# Mutating an antibody against a Clostridium YkuS family protein

The target is a YkuS family protein from Clostridium: MKKVAVQKGLNPVKSYLNQEGYTVREFDRNKKNTESFLNKFDAVIVTGEEENIMGIQNTSVSTPIINADGMTPQQVKDQLENEFK

The starting antibody Fv, numbered sequentially along each chain: VH: EVQLVESGGGLVQPGGSLRLSCAASGFTISGADMHWVRQAPGKGLEWVAYIYAAADYTYYADSVKGRFTISADTSKNTAYLQMNSLRAEDTAVYYCAREGDRSSGSGNALAYWGQGTLVTVSS VL: DIQMTQSPSSLSASVGDRVTITCRASQSVYTALAWYQQKPGKAPKLLIYSTSKLQSGVPSRFSGSRSGTDFTLTISSLQPEDFATYYCQQGFDMPWTFGQGTKVEIK

Co-folded model of the target and the binder:
């Protein structure tokens, strides 16, 4: 079972991935120790500016990070499936 | 074998403090998602707090925010619940519990539970 | 916070009966729903996670299902050891919340 972190504010993605059988945990990027917390997940779904993406990327080199901007929940799932191959 | 053993319960007056311990064996607490859940006598289950020990990443129920602190000492493989400003409504059996993991398949659910420790808040 | 409402609060049934317990979420929790069994004086035991997935070591007479925000735990043929209180729990959002419990008595 793959565990996926989804940034606060991406409820359609969180909902879709839960329905598709992923174990999903929401995170708040502004909460203390979030970057360390994200290391436990198989993938991290984010949105927003490249500054947010760069900050999260510094916490884990081995964990795929997917920016959901401009993507449907289906497109996010498809990219997750590619990252897990 | 995964085991969780709570300790530190007892009788305490309102406004007092108590620290509960949850000694873990059969797994390393740093990589686990640990929770405290309580059950008032004759009542249902109430979620209290969460920690991912490796990151010191925590959440609390509104009923305990500012009064309770969940923590872990990874060198002792033990989680703690520091309870301050105790009230009569905090009287309960306190369970520590661990989520399932990737290998067990039971994430977002509590797969392992201790036997609980009783906290009684009474004058 | 997401409220979980269980029904019935208690029931009595005979060995061999089909028993159903329902749990309604105040908003969508999708599939993030677990069921627990608790016997007197003991800690809860996880039965079902993710709506319908059976925890290791749990008998196959237990099953779970969902229709929208309504969740059902079914015991297909009640056994004497199934006397207990059952709780649902949503794991979609913090704070995690439990239903108030359903006590099953065996006659």
């Amino acid at each position: 079972m793959k565990k996926v972190a989804v940034q606060k504010g991406l409820n359609p993605v969180k909902s879709y991935l839960n329905q598709e059988g992923y174990t999903v945990r929401e995170f708040d990027r502004n909460k203390k120790n979030t970057e360390s917390f994200l290391n436990k997940f198989d993938a991290v779904i984010v949105t927003g500016e490249e500054e947010n993406i760069m900050g999260i990327q510094n916490t884990s080199v081995s964990t795929p990070i997917i920016n959901a901007d401009g993507m449907t929940p289906q497109q996010v799932k498809d990219q997750l499936e590619n990252e897990f191959k | 074998e995964v085991q969780l053993v709570e300790s530190g319960g007892g009788l305490v007056q309102p406004g007092g403090s108590l620290r509960l311990s949850c000694a873990a064996s059969g797994f390393t607490i740093s990589g686990a998602d640990m929770h405290w859940v309580r059950q008032a006598p004759g009542k249902g289950l109430e979620w209290v707090a969460y920690i991912y020990a490796a990151a010191d990443y925590t959440y609390y129920a509104d009923s305990v925010k500012g009064r309770f602190t969940i923590s872990a000492d990874t060198s002792k493989n033990t989680a703690y619940l520091q309870m301050n400003s105790l009230r009569a409504e905090d009287t309960a059996v306190y369970y520590c519990a661990r989520e399932g993991d990737r290998s067990s398949g039971s994430g977002n659910a509590l797969a392992y539970w201790g036997q609980g420790t009783l906290v009684t808040v009474s004058s | 916070d997401i409220q979980m409402t269980q029904s019935p609060s208690s029931l009595s049934a005979s060995v061999g009966d089909r028993v159903t317990i329902t749990c309604r979420a105040s908003q969508s929790v999708y599939t993030a729903l677990a069921w627990y069994q608790q016997k007197p004086g003991k800690a809860p035991k996880l039965l079902i996670y993710s709506t319908s997935k059976l925890q290791s070591g749990v008998p196959s007479r237990f099953s779970g299902s969902r229709s929208g925000t309504d969740f059902t735990l079914t015991i297909s043929s009640l056994q004497p050891e199934d006397f207990a209180t059952y709780y649902c729990q949503q794991g979609f959002d913090m704070p995690w919340t439990f239903g108030q419990g359903t006590k099953v008595e065996i006659k």

Every structure and binding outcome described here is a computational prediction, not a measurement.

1. What does Y52W do in heavy CDR-H2? Result: a predicted loss against the starting design, our first reference. The tyrosine lies against target helix residues F37 and K40. Tryptophan keeps K40 but trades F37 for K3 and F41, and the pose shifts. Heavy A55 leaves target S36 and F37, while heavy D33 switches its salt bridge from target K40 to R25. The larger ring probably cannot fit without displacing its neighbors.

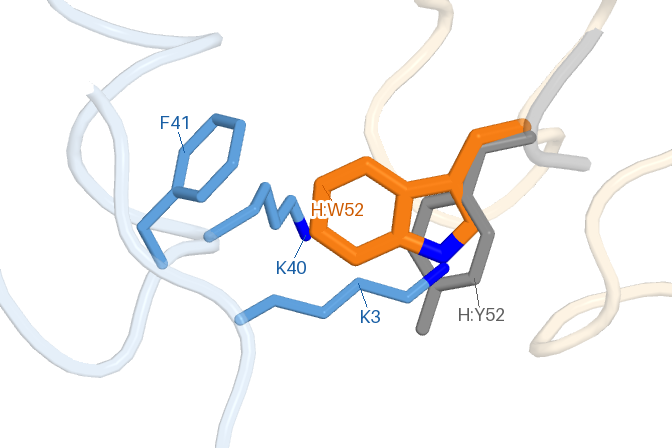
Heavy Y52W near target K3, K40 and F41, with the old binder laid onto the new pose (old side chain gray, new orange, target residues blue). Throughout, dashed lines are the polar contacts of just the one model drawn; the text counts only contacts that most of the models share.

2. How does heavy Y57N, in the same loop, fare? Result: predicted binding is sharply reduced. The tyrosine spreads across target K31, N33, T34 and F37, where a loop meets a helix. With asparagine, the calculation finds no reliable binding arrangement, suggesting that a small amide cannot replace that broad ring surface.

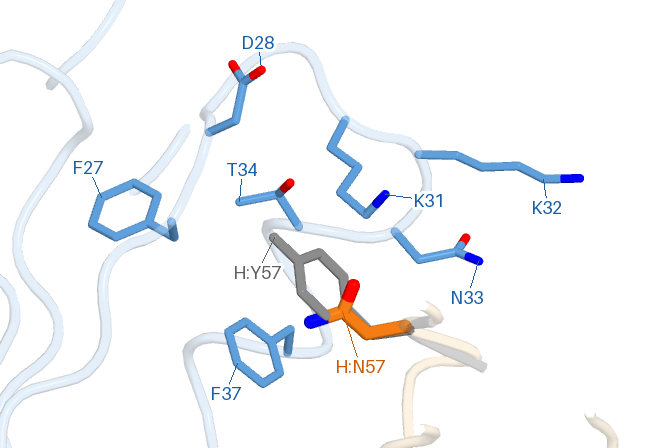
Heavy Y57N laid onto the reference pose, near target K31, N33, T34 and F37.

3. What about heavy A55L with heavy Y57E? Result: the pair is strongly disfavored by the calculation. In the reference, heavy A55 nestles against target S36 and F37, and its backbone hydrogen-bonds to N33. The mutant has no dependable pose. Leucine may crowd the helix, but replacing the tyrosine could be enough to explain the loss.

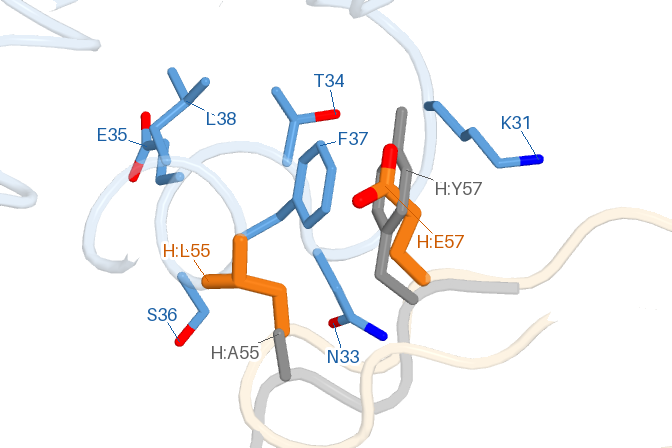
Heavy A55L and Y57E laid onto the reference pose, near target K31, N33, S36 and F37.

4. How do heavy A55W and heavy Y57M compare with the reference? Result: they come out far behind in the prediction, again without a trustworthy pose. Methionine is hydrophobic but lacks tyrosine's flat face and hydroxyl, and tryptophan adds considerable bulk beside the target helix. Their effects cannot be separated.

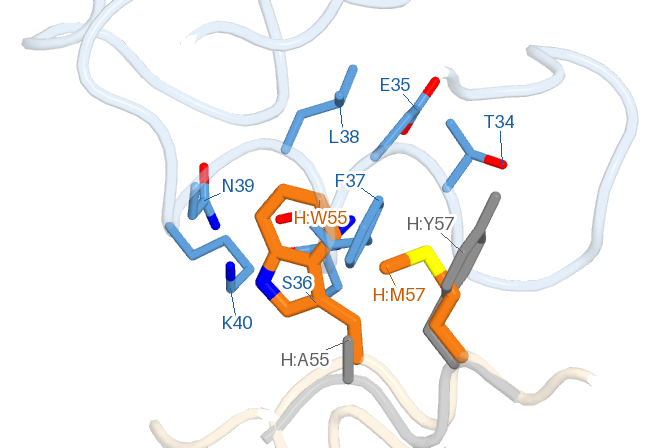
Heavy A55W and Y57M laid onto the reference pose, near target T34, S36, F37 and K40.

5. What happens with heavy R102P in CDR-H3? Result: predicted binding is essentially unchanged, and the reference stays. Arginine's salt bridge to target D42 disappears. Proline instead rests against target K3 and makes a backbone hydrogen bond to T23, both strand residues. The exchange appears to be about even.

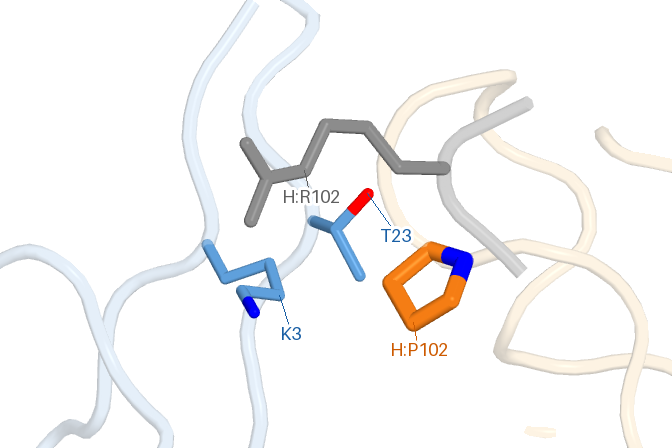
Heavy R102P near target K3 and T23, with the old binder laid onto the new pose.

6. What comes of pairing heavy G105N in CDR-H3 with light T31K in CDR-L1? Result: the prediction is about level, so neither is kept. Asparagine leans on target M1, which glycine only grazed. Light T31 hydrogen-bonded to the backbone of target N18; the lysine bonds to N18 through its own backbone and also reaches the backbone of Q19. These contacts, at the target's terminus and a helix end, bring no clear advantage.

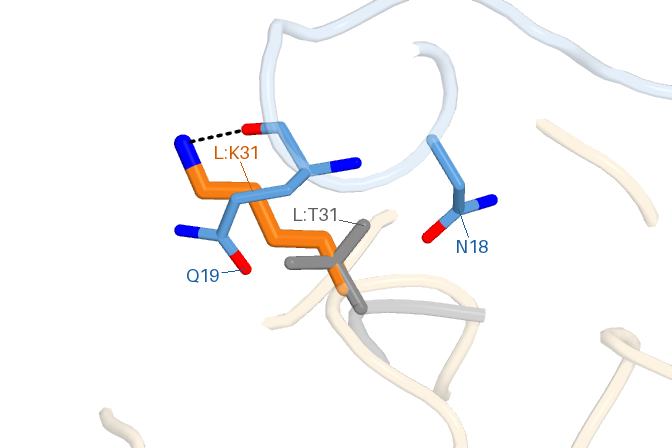
Light T31K beside target N18 and Q19.

7. Where do heavy D33E in CDR-H1 and light Y30F in CDR-L1 lead? Result: the mutant underperforms in silico. The longer glutamate keeps aspartate's salt bridge to target K40 and adds bridges to K3 and R25. Phenylalanine still touches target S15 but lacks the hydroxyl that hydrogen-bonded to it. Either mutation could be responsible, and extra salt bridges evidently do not guarantee a predicted gain.

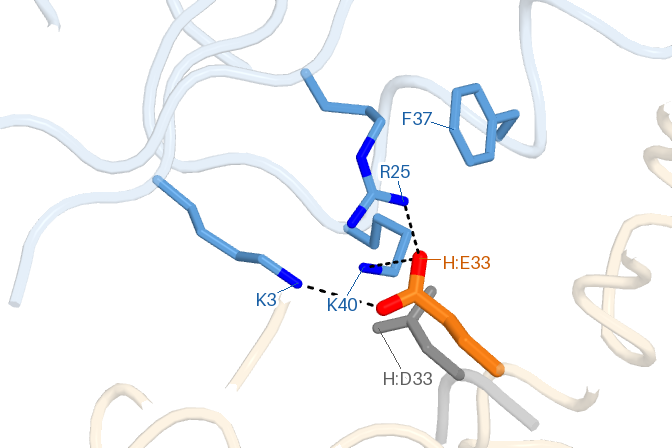
Heavy D33E among target K3, R25, F37 and K40.

8. How does heavy R102P fare alongside light T31I? Result: a predicted gain, and this mutant becomes the reference. Proline again gives up target D42, now lying against both K3 and T23 with its backbone bond to T23. Where threonine only hydrogen-bonded, isoleucine presses against target N18 and bonds to it through its backbone. Light F92 also gains contact with target S15. Since proline alone was neutral, isoleucine's nonpolar surface probably makes the difference, though it may need the proline to do so.

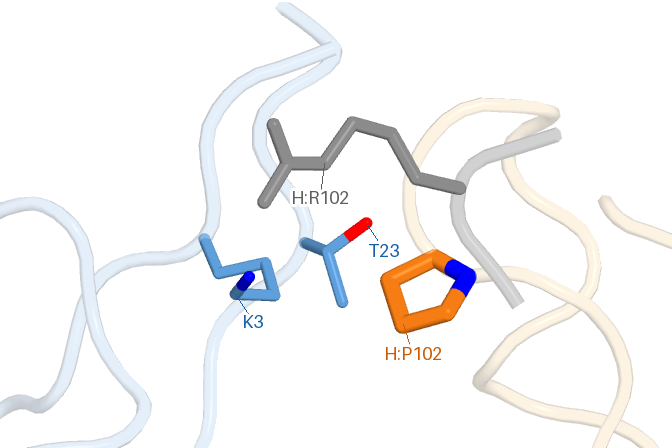
Heavy R102P near target K3 and T23, with the old binder laid onto the new pose.

9. What follows from heavy Y57H with heavy N108L in CDR-H3? Result: a large predicted loss. Histidine retains target K31 and F37 and hydrogen-bonds to the K32 backbone, but loses T34. Leucine settles against target T23, whereas asparagine skimmed N18, V24 and R25. Backbone bonds from heavy S103 to target M1 and heavy G107 to target R25 vanish. Both a smaller ring and a disturbed CDR-H3 may contribute.

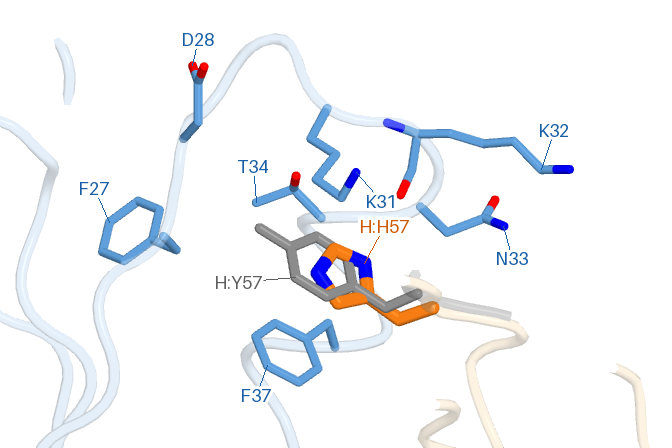
Heavy Y57H near target K31, K32, T34 and F37.

10. What do heavy E99T and heavy G105T do to CDR-H3? Result: the calculation heavily disfavors them. Glutamate forms a salt bridge with target strand residue R25, while the short, neutral T99 holds no lasting contact. Heavy T105 meets target G21, in place of glycine's faint contacts with M1 and T23. Light I31 also loses its hold on target N18. The missing charge is a plausible cause, though it is not tested alone.

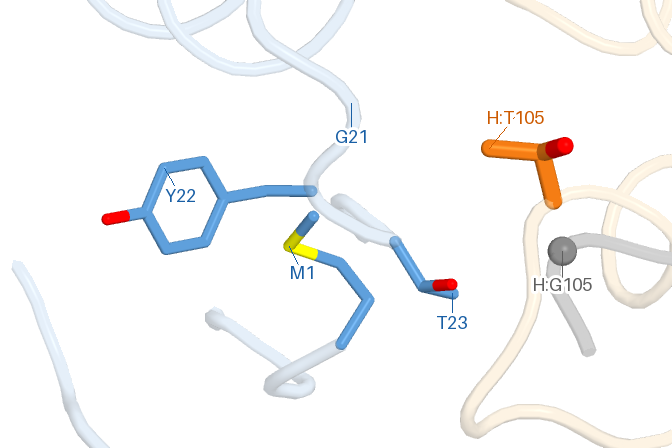
Heavy G105T near target M1, G21, Y22 and T23.

11. And heavy Y59R in CDR-H2 with heavy E99Q? Result: predicted binding falls steeply, and no convincing pose emerges. Heavy Y59 lies along target K31, so arginine would bring like charges together. Glutamine preserves glutamate's shape but removes the charge that pairs with target R25. Either change could be costly.

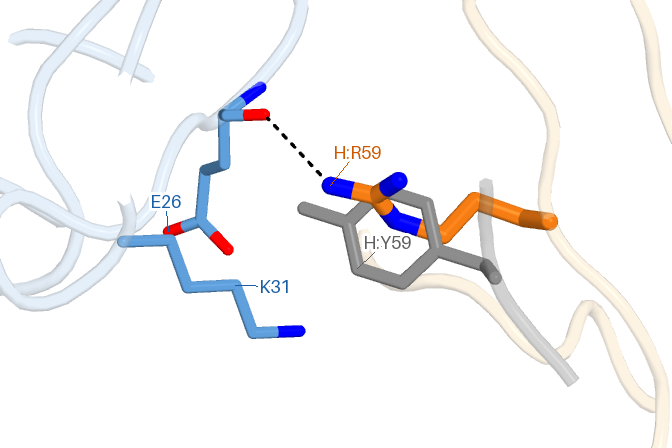
Heavy Y59R near target E26 and K31.

12. How does heavy G105N combine with light T51A in CDR-L2? Result: predicted binding is about the same, and the reference is retained. Asparagine, like glycine, only brushes the target around M1, and light position 51 makes no persistent contact with either side chain. Heavy S103 loses its bond to target M1 and light F92 leaves target N18, at little apparent cost.

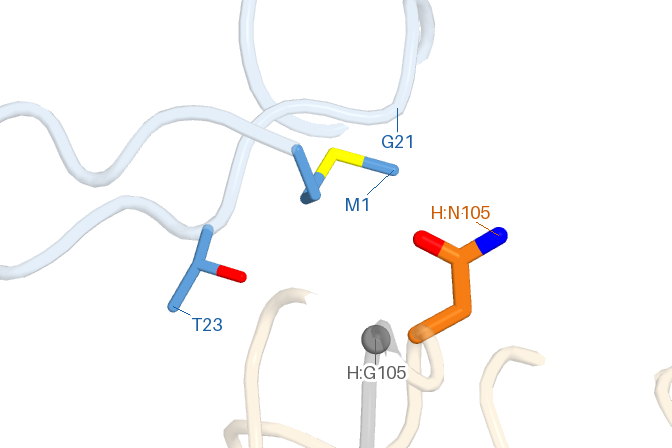
Heavy G105N near target M1, G21 and T23.

13. What does light Y30S do by itself? Result: it comes out ahead in the prediction and becomes the reference. Tyrosine touched and hydrogen-bonded to target S15. Serine fits against S15 and N18, hydrogen-bonding to N18 and to the backbones of S15 and Q19. Light A32 gains a backbone bond to target N18, although light F92 loses contact with that residue. A small polar side chain seems to let CDR-L1 sit closer to this helix.

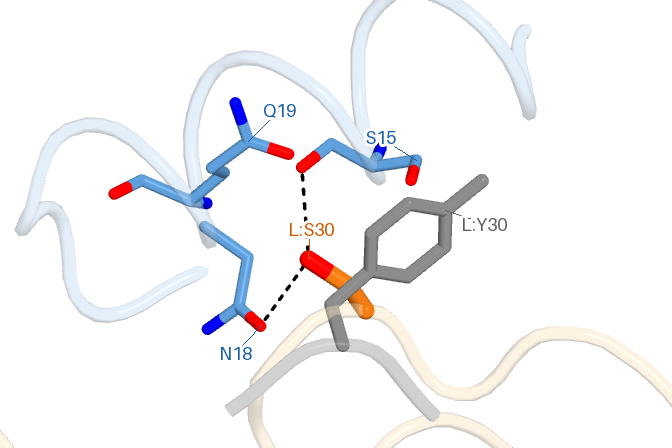
Light Y30S beside target S15, N18 and Q19.

14. How do heavy E99Y and light S30T perform? Result: they underperform badly in silico. Tyrosine only grazes target R25, where glutamate had its salt bridge. Threonine touches target S15 and Q19 but reproduces none of serine's hydrogen bonds. Heavy Y57, heavy P102 and light I31 lose hydrogen bonds too. Threonine's extra methyl may spoil a close fit, but the lost charge could also account for the result.

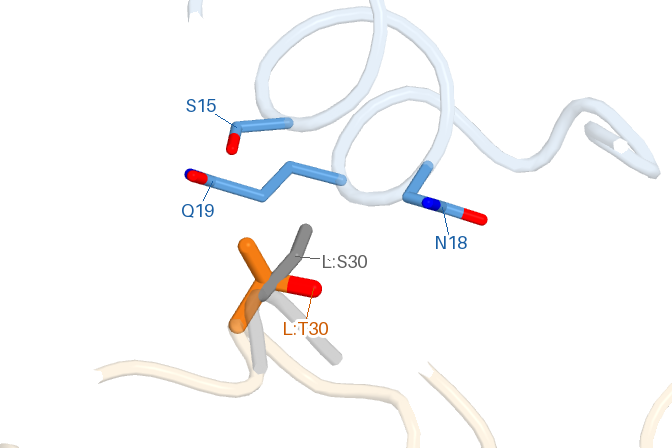
Light S30T beside target S15, N18 and Q19.

15. What about heavy Y57W with light S30R? Result: predicted binding is greatly reduced, with no credible pose. In the reference, heavy Y57 hydrogen-bonds to the backbone of target D28 besides covering K31, T34 and F37. Tryptophan is bulkier and has no hydroxyl, while arginine is far longer than the serine tucked beside target S15. Either may fit poorly.

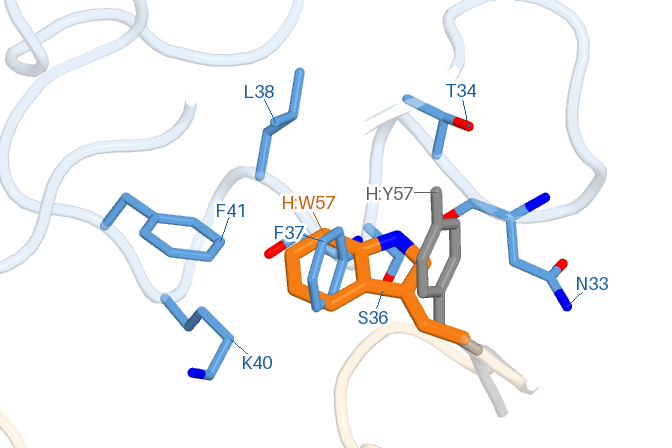
Heavy Y57W laid onto the reference pose, near target N33, T34, F37 and K40.

16. What happens with heavy A54M in CDR-H2 and light S30E? Result: the mutant falls behind in the prediction. Alanine lightly touches target S36, and methionine finds no stable partner. Glutamate lies against target S15, N18 and Q19 without serine's hydrogen bonds, perhaps because it cannot donate to backbone carbonyls. Heavy D33 also loses the reference's salt bridge to target R25. The individual contributions remain unresolved.

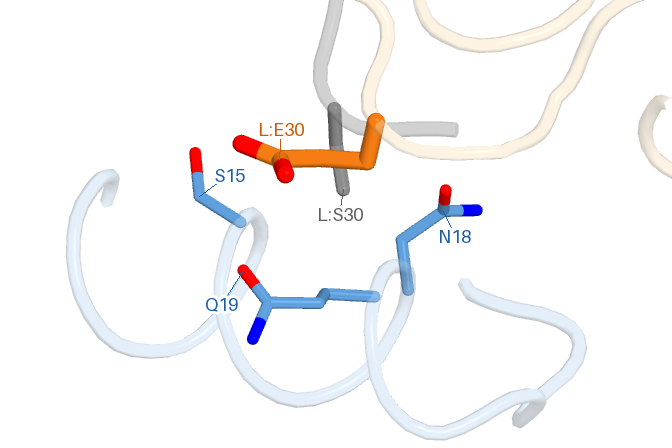
Light S30E beside target S15, N18 and Q19.

The best design is mutant 13, which carries heavy R102P, light Y30S and light T31I and is predicted to bind far better than the start: VH: EVQLVESGGGLVQPGGSLRLSCAASGFTISGADMHWVRQAPGKGLEWVAYIYAAADYTYYADSVKGRFTISADTSKNTAYLQMNSLRAEDTAVYYCAREGDPSSGSGNALAYWGQGTLVTVSS VL: DIQMTQSPSSLSASVGDRVTITCRASQSVSIALAWYQQKPGKAPKLLIYSTSKLQSGVPSRFSGSRSGTDFTLTISSLQPEDFATYYCQQGFDMPWTFGQGTKVEIK

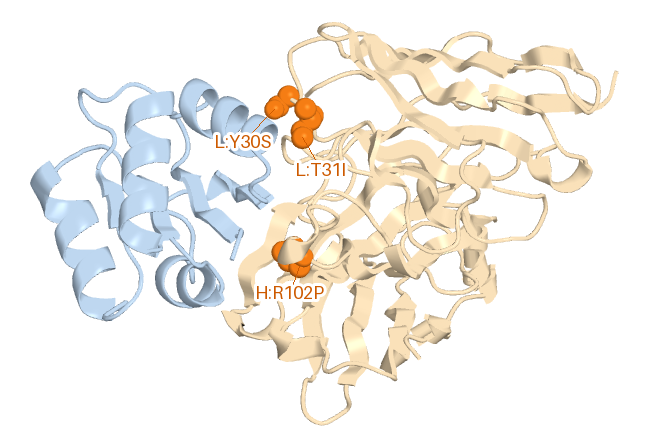
The final complex, with the target pale blue, the binder pale orange and the side chains that differ from the start as orange spheres.

What does this target want from a binder? Around target K31 and F37, the predictions favor tyrosines at heavy 52, 57 and 59, with a small alanine at heavy 55. The evidence is clearest for positions 52 and 57, where single mutations bring predicted losses. They also favor acids facing the target's basic residues: heavy D33 for R25 and K40, and heavy E99 for R25. Light D93 pairs with target K14 in the model, beside light F92, though neither was varied.

At the target helix bearing S15, N18 and Q19, the predictions favor a small hydrogen-bonding serine at light 30 next to a nonpolar isoleucine at light 31, accompanied by heavy P102 against target K3 and T23. They argue against replacing heavy Y57, enlarging heavy Y52 or removing the charge at heavy 99. Larger substitutes for light S30 also look unpromising, although these, like the changes at heavy 99, were only tried in pairs.